# Substitutions at the interface of a 91-residue helical minibinder and an alphaproteobacterial ATPase

The target is an ATPase from Alphaproteobacteria, and the sequence shown may be one domain of it.

Target sequence: MLCANSALAGVQTASASQIALAFDVELAGPPSDAWKHVVDVAAWWSSEHTYSGQAKNLSLDVRPGGCWCESWAGGGVEHARVLMAIPGKALRLEGGFGPLQGMAVKATMTFTLKPAADPSKSQLHVVYLVNGTAESKLDGLAAPVDGVLSIQFGRLAALK

Starting binder sequence: MSEARRAYRRVIRLYYRLTELVDNGASREEIIRAAREYLEALKKLKEASEKDPKLRRYFEGFMFFYTHPMRNIFRRFSEELLEEFEELVRQ

Folding the sequences together gives this model.
């Protein structure tokens, strides 16, 4: 009797002006290999959660100032911008990944990698922090955001 | 737990199930059945949110993030469901 748990992460704090989410997942391979999966965003971000409907239109330029972009014939979106990239160790991004962009909030997502207890695996920790004002009413968005990101990081964890 | 909270949790669970079916390449018929079940649950959540201001905020937040991905799924699998969903969104 095995039950599939739907969420691997959860809301850490939620108020009108701030939400914080954290996720812990195990990835295949040592950190240097897991890093290649993390930065290959088109391979794990779901197609339905893109503006174009196709994850193949996503790219990530892995360098400070680089774009996590979506580009297609109908337009383009900067989902996030790279603030820090330390291969095999850390990736920090600034961005709303879609709907949050129009809310004038500040959002950062930080991926950190380290070896798991099994040296053929890695432990990934992701933190997403969103700050706004009381008028942002972010507490009502915490669960939806957690749901979207849980799906994405579950897909990342499934890569071999 | 309240009826409203149960309605919200059901919508989330059905969405996860639907996305798993799509990701795993389930049959078109199975995906449409799951999408129908999801849409009916979403209609009930919308009705409940009209009576409960706190639930209304959660419903609005959910729709803010999930309307677009639902359009992507419905458009891909069923024009009939897409039309019903757009009607729900317009209300």
């Amino acid at each position: 009797m095995l039950c599939a748990n739907s969420a691997l992460a959860g809301v850490q704090t939620a108020s009108a002006s701030q939400i914080a989410l954290a996720f812990d997942v195990e990835l295949a391979g040592p950190p240097s290999d897991a890093w290649k999966h993390v930065v290959d965003v088109a391979a794990w971000w779901s197609s339905e959660h893109t503006y174009s409907g196709q994850a193949k239109n996503l790219s990530l330029d892995v360098r400070p100032g680089g774009c996590w972009c979506e580009s297609w014939a109908g337009g383009g979106v900067e989902h996030a911008r790279v603030l820090m990239a330390i291969p095999g160790k850390a990736l920090r991004l600034e961005g709303g990944f879609g709907p949050l962009q129009g809310m004038a909030v500040k959002a950062t997502m930080t991926f950190t990698l380290k070896p798991a207890a099994d040296p053929s695996k890695s432990q990934l920790h992701v933190v997403y922090l969103v700050n706004g004002t009381a008028e942002s009413k972010l507490d009502g968005l915490a669960a939806p955001v957690d749901g979207v990101l849980s799906i994405q990081f579950g897909r990342l964890a499934a890569l071999k | 737990m309240s009826e409203a909270r149960r309605a919200y949790r059901r919508v989330i669970r059905l969405y996860y199930r639907l996305t798993e079916l799509v990701d795993n390449g389930a049959s078109r018929e199975e995906i449409i059945r799951a999408a129908r079940e999801y849409l009916e649950a979403l209609k009930k959540l919308k009705e409940a949110s009209e009576k409960d201001p706190k639930l209304r905020r959660y419903f609005e937040g959910f729709m803010f993030f999930y309307t677009h991905p639902m359009r992507n799924i419905f458009r891909r699998f069923s024009e009939e469901l897409l039309e019903e969903f757009e009607e729900l969104v317009r209300q």

Structures and outcomes alike were computed; no laboratory measurement of binding supports any effect described here.

1. Y15W + Y16F + R57V + F64Q within the binding region of the binder was predicted to disfavor binding to the target, by a plain margin. In the starting design, binder Phe64 on helix 3 lay against target Pro99 and Met103; Gln64 made only slight contact there. On helix 1, Trp15 kept its hydrogen bond to target His49 but lost Ile151, and Phe16 gave up a hydrogen bond to the backbone of Gly147. Placing a polar side chain on a nonpolar patch may have contributed. The starting design remained the best so far.

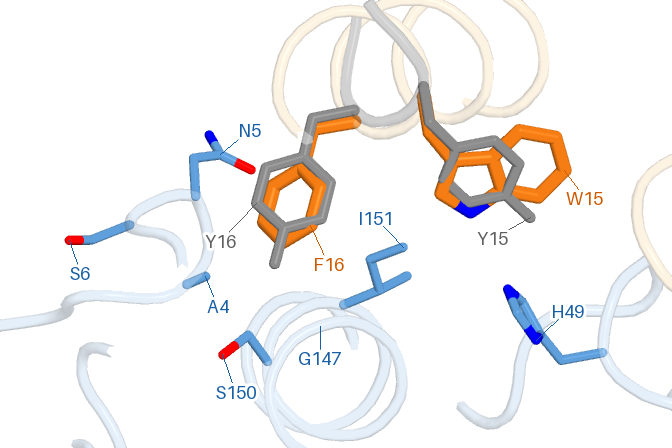
Close-up of Y15W and Y16F, with old side chains in gray, new ones in orange and target residues, including His49, Gly147 and Ile151, in blue. These views use one predicted model apiece and draw its polar contacts as dashes; the discussion ignores those that don't recur across predictions.

2. The helix 1 and helix 3 combination Y16K + Y58D + F65W + N72F in the binder was predicted to weaken binding to the target greatly. Phe65 had filled a pocket formed by target Pro99, Leu100, Leu141, Pro144 and Val145, while Asn72 had hydrogen-bonded to the backbone of Glu48 and Thr50. The model settled on no reliable placement for the variant, so its new contacts are unknown. Asp58 would sit near the target's acidic Asp139, a possible source of repulsion. The starting design was kept.

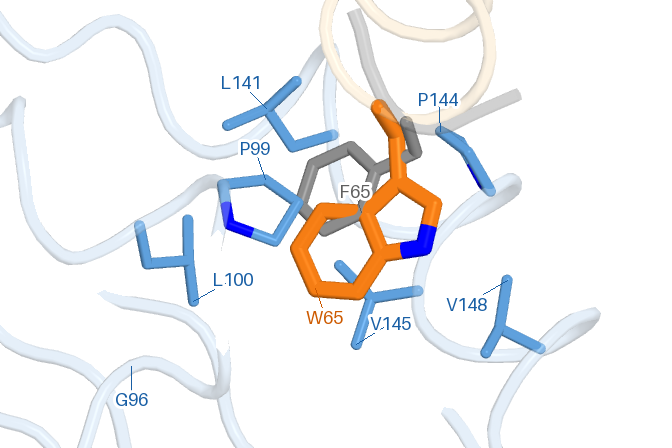
Close-up of F65W, with target residues Pro99, Leu141, Pro144 and Val145 among those drawn.

3. What was modeled in this round was Y8R + F64A + F65W + P69K, and it appeared to impair binding to the target severely. Binder Tyr8 had rested on target Ala143, and Pro69 on Glu48 and His49. Again the variant had no dependable pose, so the fate of these contacts cannot be read. F64A removed most of a nonpolar side chain facing Pro99 and Met103, which may have cost some affinity, but the four effects cannot be separated. The starting design still stood.

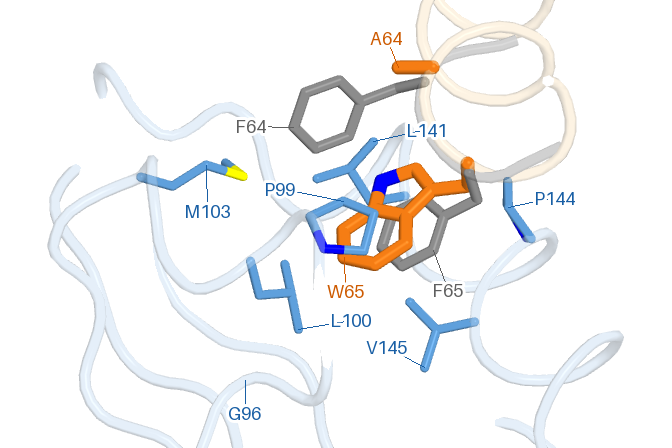
Close-up of F65W and F64A, the variant laid onto the earlier design's pose, near target Pro99, Met103, Leu141 and Pro144.

4. Introduced into the best design so far, T19I + F65V + N72Y was predicted to preserve binding to the target at about the same level. Ile19 gained contact with target Ile151, whereas Val65 kept only Pro144 of the five residues Phe65 had touched. Tyr72 exchanged the hydrogen bonds to the backbone of Glu48 and Thr50 for one to the backbone of Tyr51, and binder His68 lost its own bond there. Gains and losses may have roughly cancelled. None of the three substitutions was carried forward.

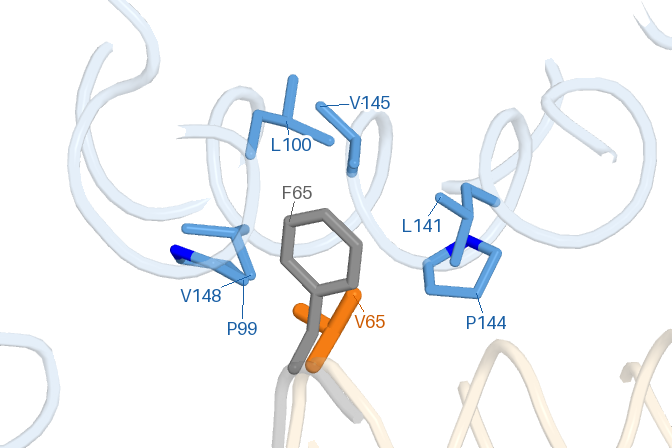
Close-up of F65V, with target residues Pro99, Leu141, Pro144 and Val145 among those drawn.

5. Y16F + D23M + G61P + F64W was predicted to impair binding, and by a large margin. In the starting design, binder Asp23 paired with target Arg155 in a salt bridge, although it also lay near the like-charged Glu48. Methionine cannot form that salt bridge, a plausible part of the loss. Proline at position 61, in the middle of helix 3, may also have disturbed the helix. With no trustworthy pose for the variant, neither idea could be checked. The starting design was retained.

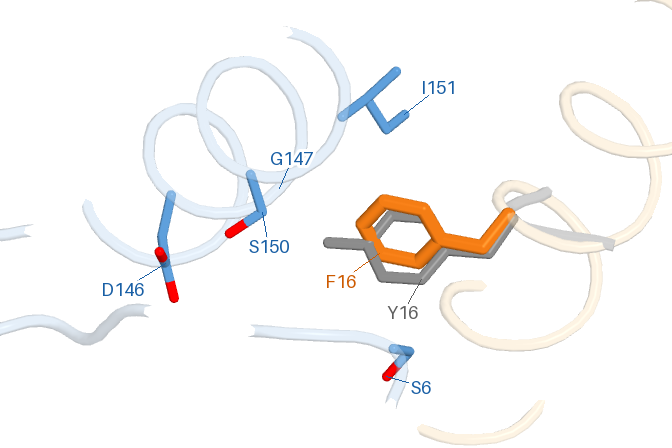
Close-up of Y16F, the variant laid onto the earlier design's pose, near target Asp146, Gly147, Ser150 and Ile151.

6. Y15H + F64P + H68R + I73Q within the binding region of the binder was predicted to disfavor binding to the target strongly. Tyr15 had both contacted and hydrogen-bonded to target His49; binder His68 had bonded to the backbone of Thr50 and Tyr51; Ile73 had covered part of Glu48. The predicted pose was too uncertain to show what replaced these contacts. Proline tends to break helices, so F64P is one suspect among four. The best design so far was unchanged.

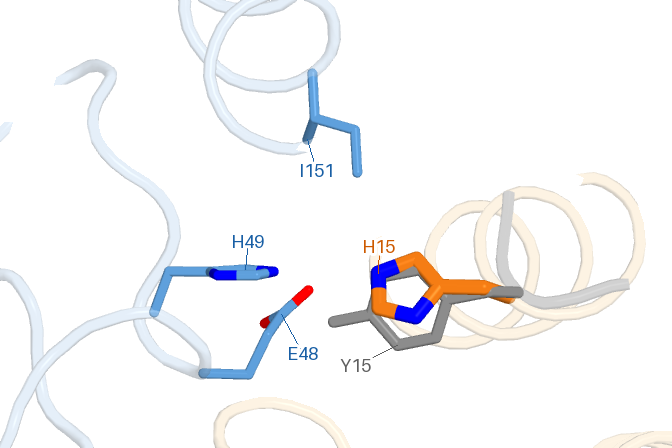
Close-up of Y15H, the variant laid onto the earlier design's pose, near target Glu48, His49 and Ile151.

7. The four-position change Y16V + T19E + F64A + N72H in the binder was predicted to weaken binding to the target greatly. This time the contacts were resolved. Val16 kept Ile151 but lost Gly147, Ala64 scarcely met Pro99, and His72 still touched Glu48 without the backbone hydrogen bonds of Asn72. Glu19 gained a hydrogen bond to target Ser46 but stood close to Glu48, where two negative charges would be expected to repel. The starting design carried on.

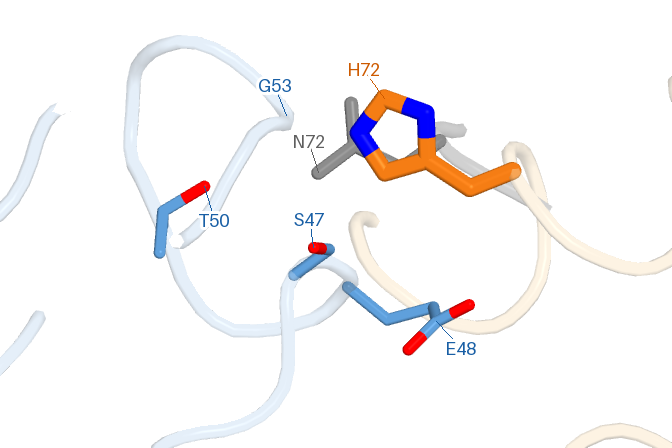
Close-up of N72H, with target residues Ser47, Glu48, Thr50 and Gly53 drawn.

8. What was modeled in this round was T19N + F64I + Y66Q + H68L, and it appeared to enhance binding to the target by a plain margin. Asn19 now contacted target Ile151, and Ile64 moved from Pro99 and Met103 to Leu141. Gln66 kept Pro144 but lost His49 and Val148. Leu68 gave up the backbone hydrogen bonds of His68 yet covered both Thr50 and Tyr51, so nonpolar contact may serve well there. Binder Val22 also reached Glu48. All four substitutions were carried forward together, and their separate shares are unknown.

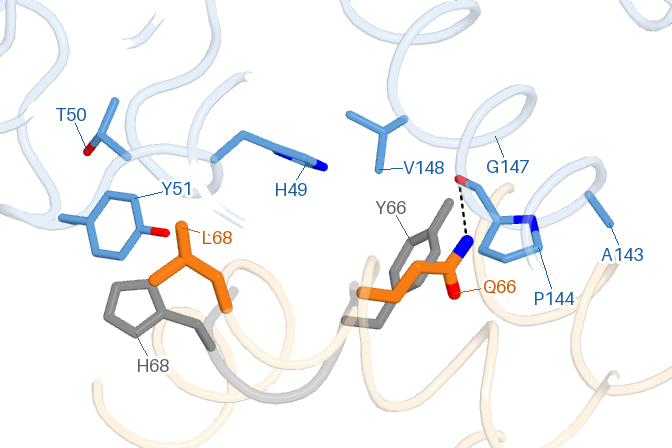
Close-up of Y66Q and H68L, with target residues His49, Thr50, Tyr51, Pro144 and Val148 among those drawn.

9. Introduced into the best design so far, Y16R + Y58F + L68R + R76V was predicted to loosen binding to the target severely. Arg16 formed a salt bridge with target Asp146 but gave up Gly147, Ser150 and Ile151. Phe58 met Gly140 only lightly, and Arg68 kept Tyr51 but not Thr50. Val76 could not maintain the salt bridge that Arg76 had made with Glu48, which may explain part of the drop. The design from round 8 was kept.

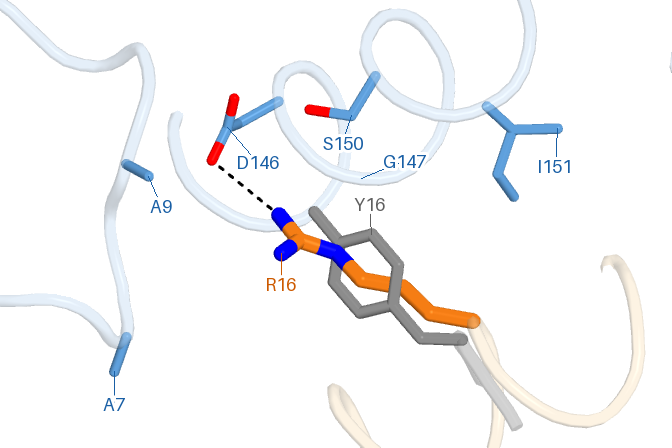
Close-up of Y16R, with target residues Asp146, Gly147, Ser150 and Ile151 among those drawn.

10. Y15I + V22I + Y58E + I64K was predicted to impair binding, again by a large margin. Ile15 lost all steady contact with the target, including the hydrogen bond to His49, and Glu58 no longer held Gly140. Ile22 met Glu48 only weakly. Lys64 lay against Pro99 and Met103, where a charged side chain is probably a poor match for nonpolar neighbors. The round 8 design remained the best so far.

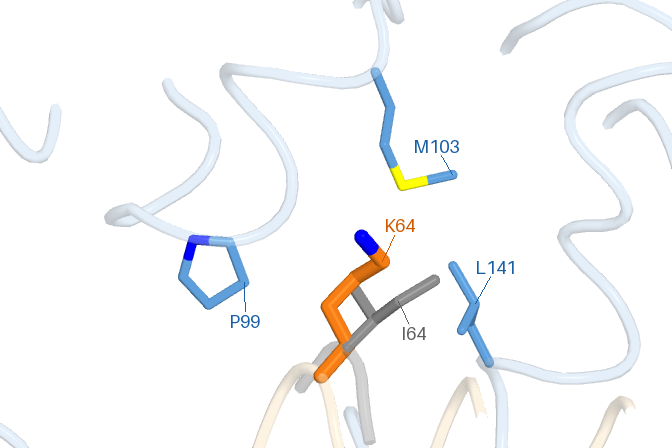
Close-up of I64K, with target residues Pro99, Met103 and Leu141 drawn.

11. F65V within the binding region of the binder was predicted to favor binding to the target, a plain gain from a single substitution. Val65 kept Pro144 and Val145 and added Leu141, while leaving Pro99, Leu100 and Val148. Binder Tyr16 gained a hydrogen bond to Ser150, and Val22 lost Glu48. The smaller side chain may simply fit this pocket more easily, though the contact changes alone do not prove it. F65V was carried forward.

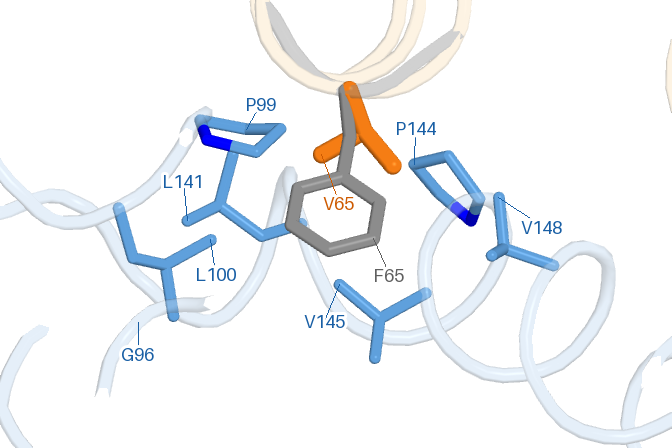
Close-up of F65V, with target residues Pro99, Leu141, Pro144, Val145 and Val148 among those drawn.

12. The single helix 1 substitution Y16K in the binder was predicted to leave binding to the target much as it was. Tyr16 had touched target Ala7, Ser150 and Ile151 and hydrogen-bonded to Ser150. Lys16 instead bonded to the backbone of Ala7 and formed a salt bridge with Asp146. This new charge pairing may have compensated for the lost contacts. The substitution was not adopted, and Tyr16 stayed.

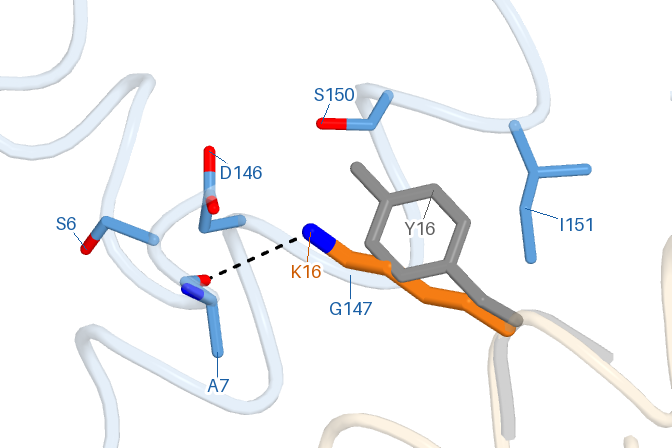
Close-up of Y16K, with target residues Ala7, Asp146, Ser150 and Ile151 among those drawn.

13. What was modeled in this round was I12L + Y15F + F62I, and it appeared to enhance binding to the target by a plain margin. Leu12 kept Ala143 and exchanged Ala7 for Pro144. Phe15 lost the hydrogen bond to target His49 but still covered His49, Val148 and Ile151; binder Asn19 now bonded to His49, perhaps making up for the loss. Ile62 touched Pro144 only lightly. Tyr58 gained a hydrogen bond to Asp139, and Asp23 gained contact with Arg155. The three substitutions were carried forward as a set.

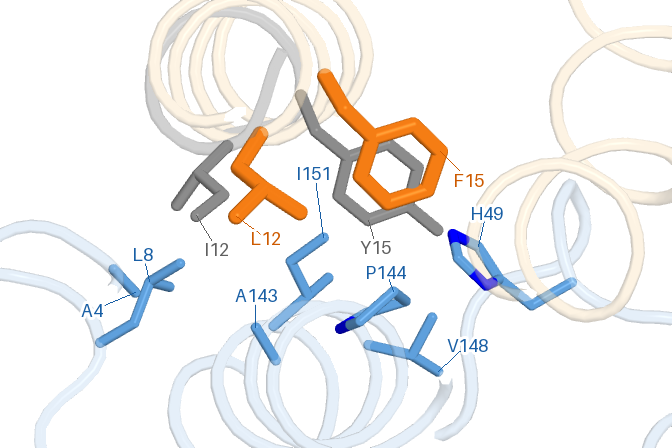
Close-up of Y15F and I12L, with target residues His49, Ala143, Pro144, Val148 and Ile151 among those drawn.

14. Introduced into the best design so far, N19W + I64M + P69Y was predicted to loosen binding to the target by a plain margin. Trp19 touched more of the target, including Ser46, His49 and Gln152, but lost the hydrogen bond to His49. Met64 added Met103, and Tyr69 added Glu48. Meanwhile Phe15 lost His49 and Val148, and Leu12 lost Ala143. The bulk of Trp19 may have displaced its neighbors. The round 13 design was kept.

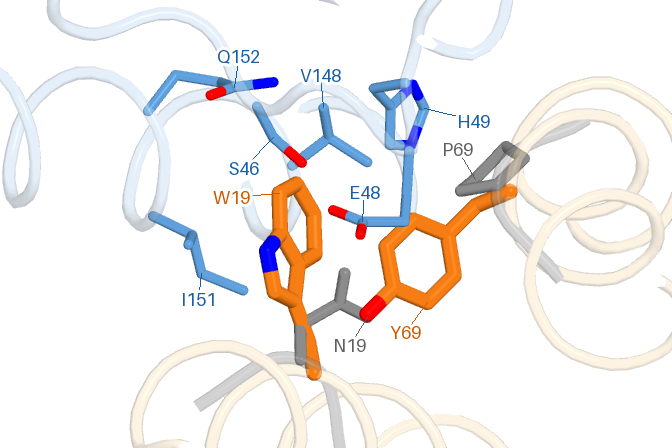
Close-up of N19W and P69Y, with target residues Ser46, Glu48, His49, Ile151 and Gln152 among those drawn.

15. I64F probably makes no real difference to binding, according to the prediction. Phe64 kept both target residues that Ile64 had contacted, Pro99 and Leu141, and added Met103. Both side chains are nonpolar, which may be what matters most here; the extra contact brought no predicted gain. Ile64 was retained.

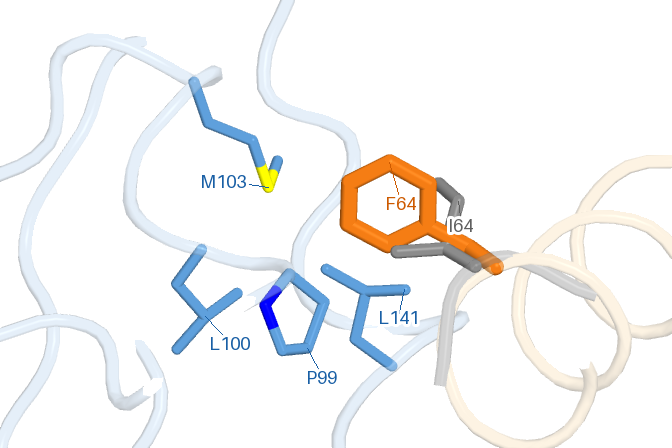
Close-up of I64F, with target residues Pro99, Leu100, Met103 and Leu141 drawn.

16. L12A + L68A + N72D within the binding region of the binder was predicted to disfavor binding to the target strongly. Ala12 lost Ala143 and Pro144, and Ala68 lost Thr50 and Tyr51. Asp72 barely met Glu48 and Thr50 and no longer hydrogen-bonded to their backbone. Two shortened nonpolar side chains and an added acid beside Glu48 may all have contributed. None of these substitutions was adopted.

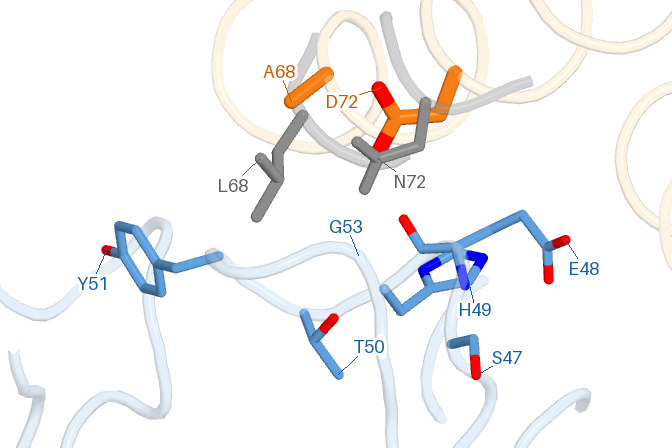
Close-up of N72D and L68A, with target residues Glu48, His49, Thr50 and Tyr51 among those drawn.

The overall best was the design from round 13, predicted to bind far better than the starting design, with a confidently modeled interface. It carries I12L, Y15F, T19N, F62I, F64I, F65V, Y66Q and H68L.

Final binder sequence: MSEARRAYRRVLRLFYRLNELVDNGASREEIIRAAREYLEALKKLKEASEKDPKLRRYFEGIMIVQTLPMRNIFRRFSEELLEEFEELVRQ

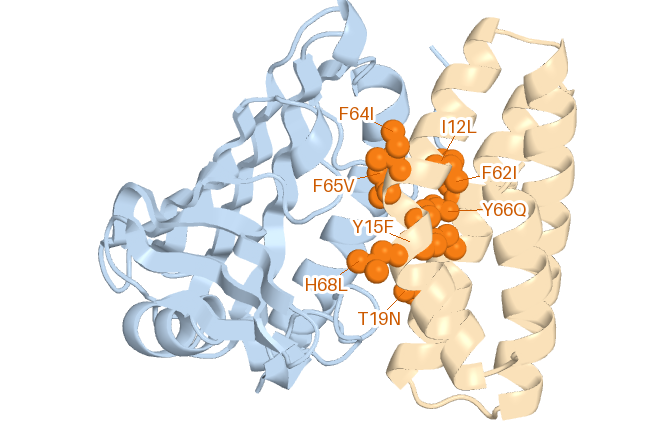
The whole final complex, with the target in pale blue, the binder in pale orange and the side chains that differ from the start as orange spheres.

The predictions favor a binder that presents two helices with mostly nonpolar side chains and a few well-placed polar ones. On helix 1, Leu12 suits target Ala143 and Pro144, and an aromatic residue at position 15, Phe in the best design, suits His49, Val148 and Ile151. Asn19 adds a hydrogen bond to His49, and Asp23 pairs with Arg155. Position 16 is more tolerant: Lys alone was predicted to match Tyr.

On helix 3, position 64 wants a nonpolar side chain against Pro99 and Leu141, with Ile and Phe predicted equivalent. Val65 is the best-supported single choice, facing Pro144 and Val145. Leu68 covers Thr50 and Tyr51, Asn72 holds the backbone of Glu48 and Thr50, and Arg76 pairs with Glu48.

The predictions advise against charged, polar or very small side chains at position 64, acids at positions 19, 58 and 72, and proline within helix 3 at positions 61 and 64. Most of these warnings come from combined substitutions, so they remain tentative; only F65V, Y16K and I64F were tested alone.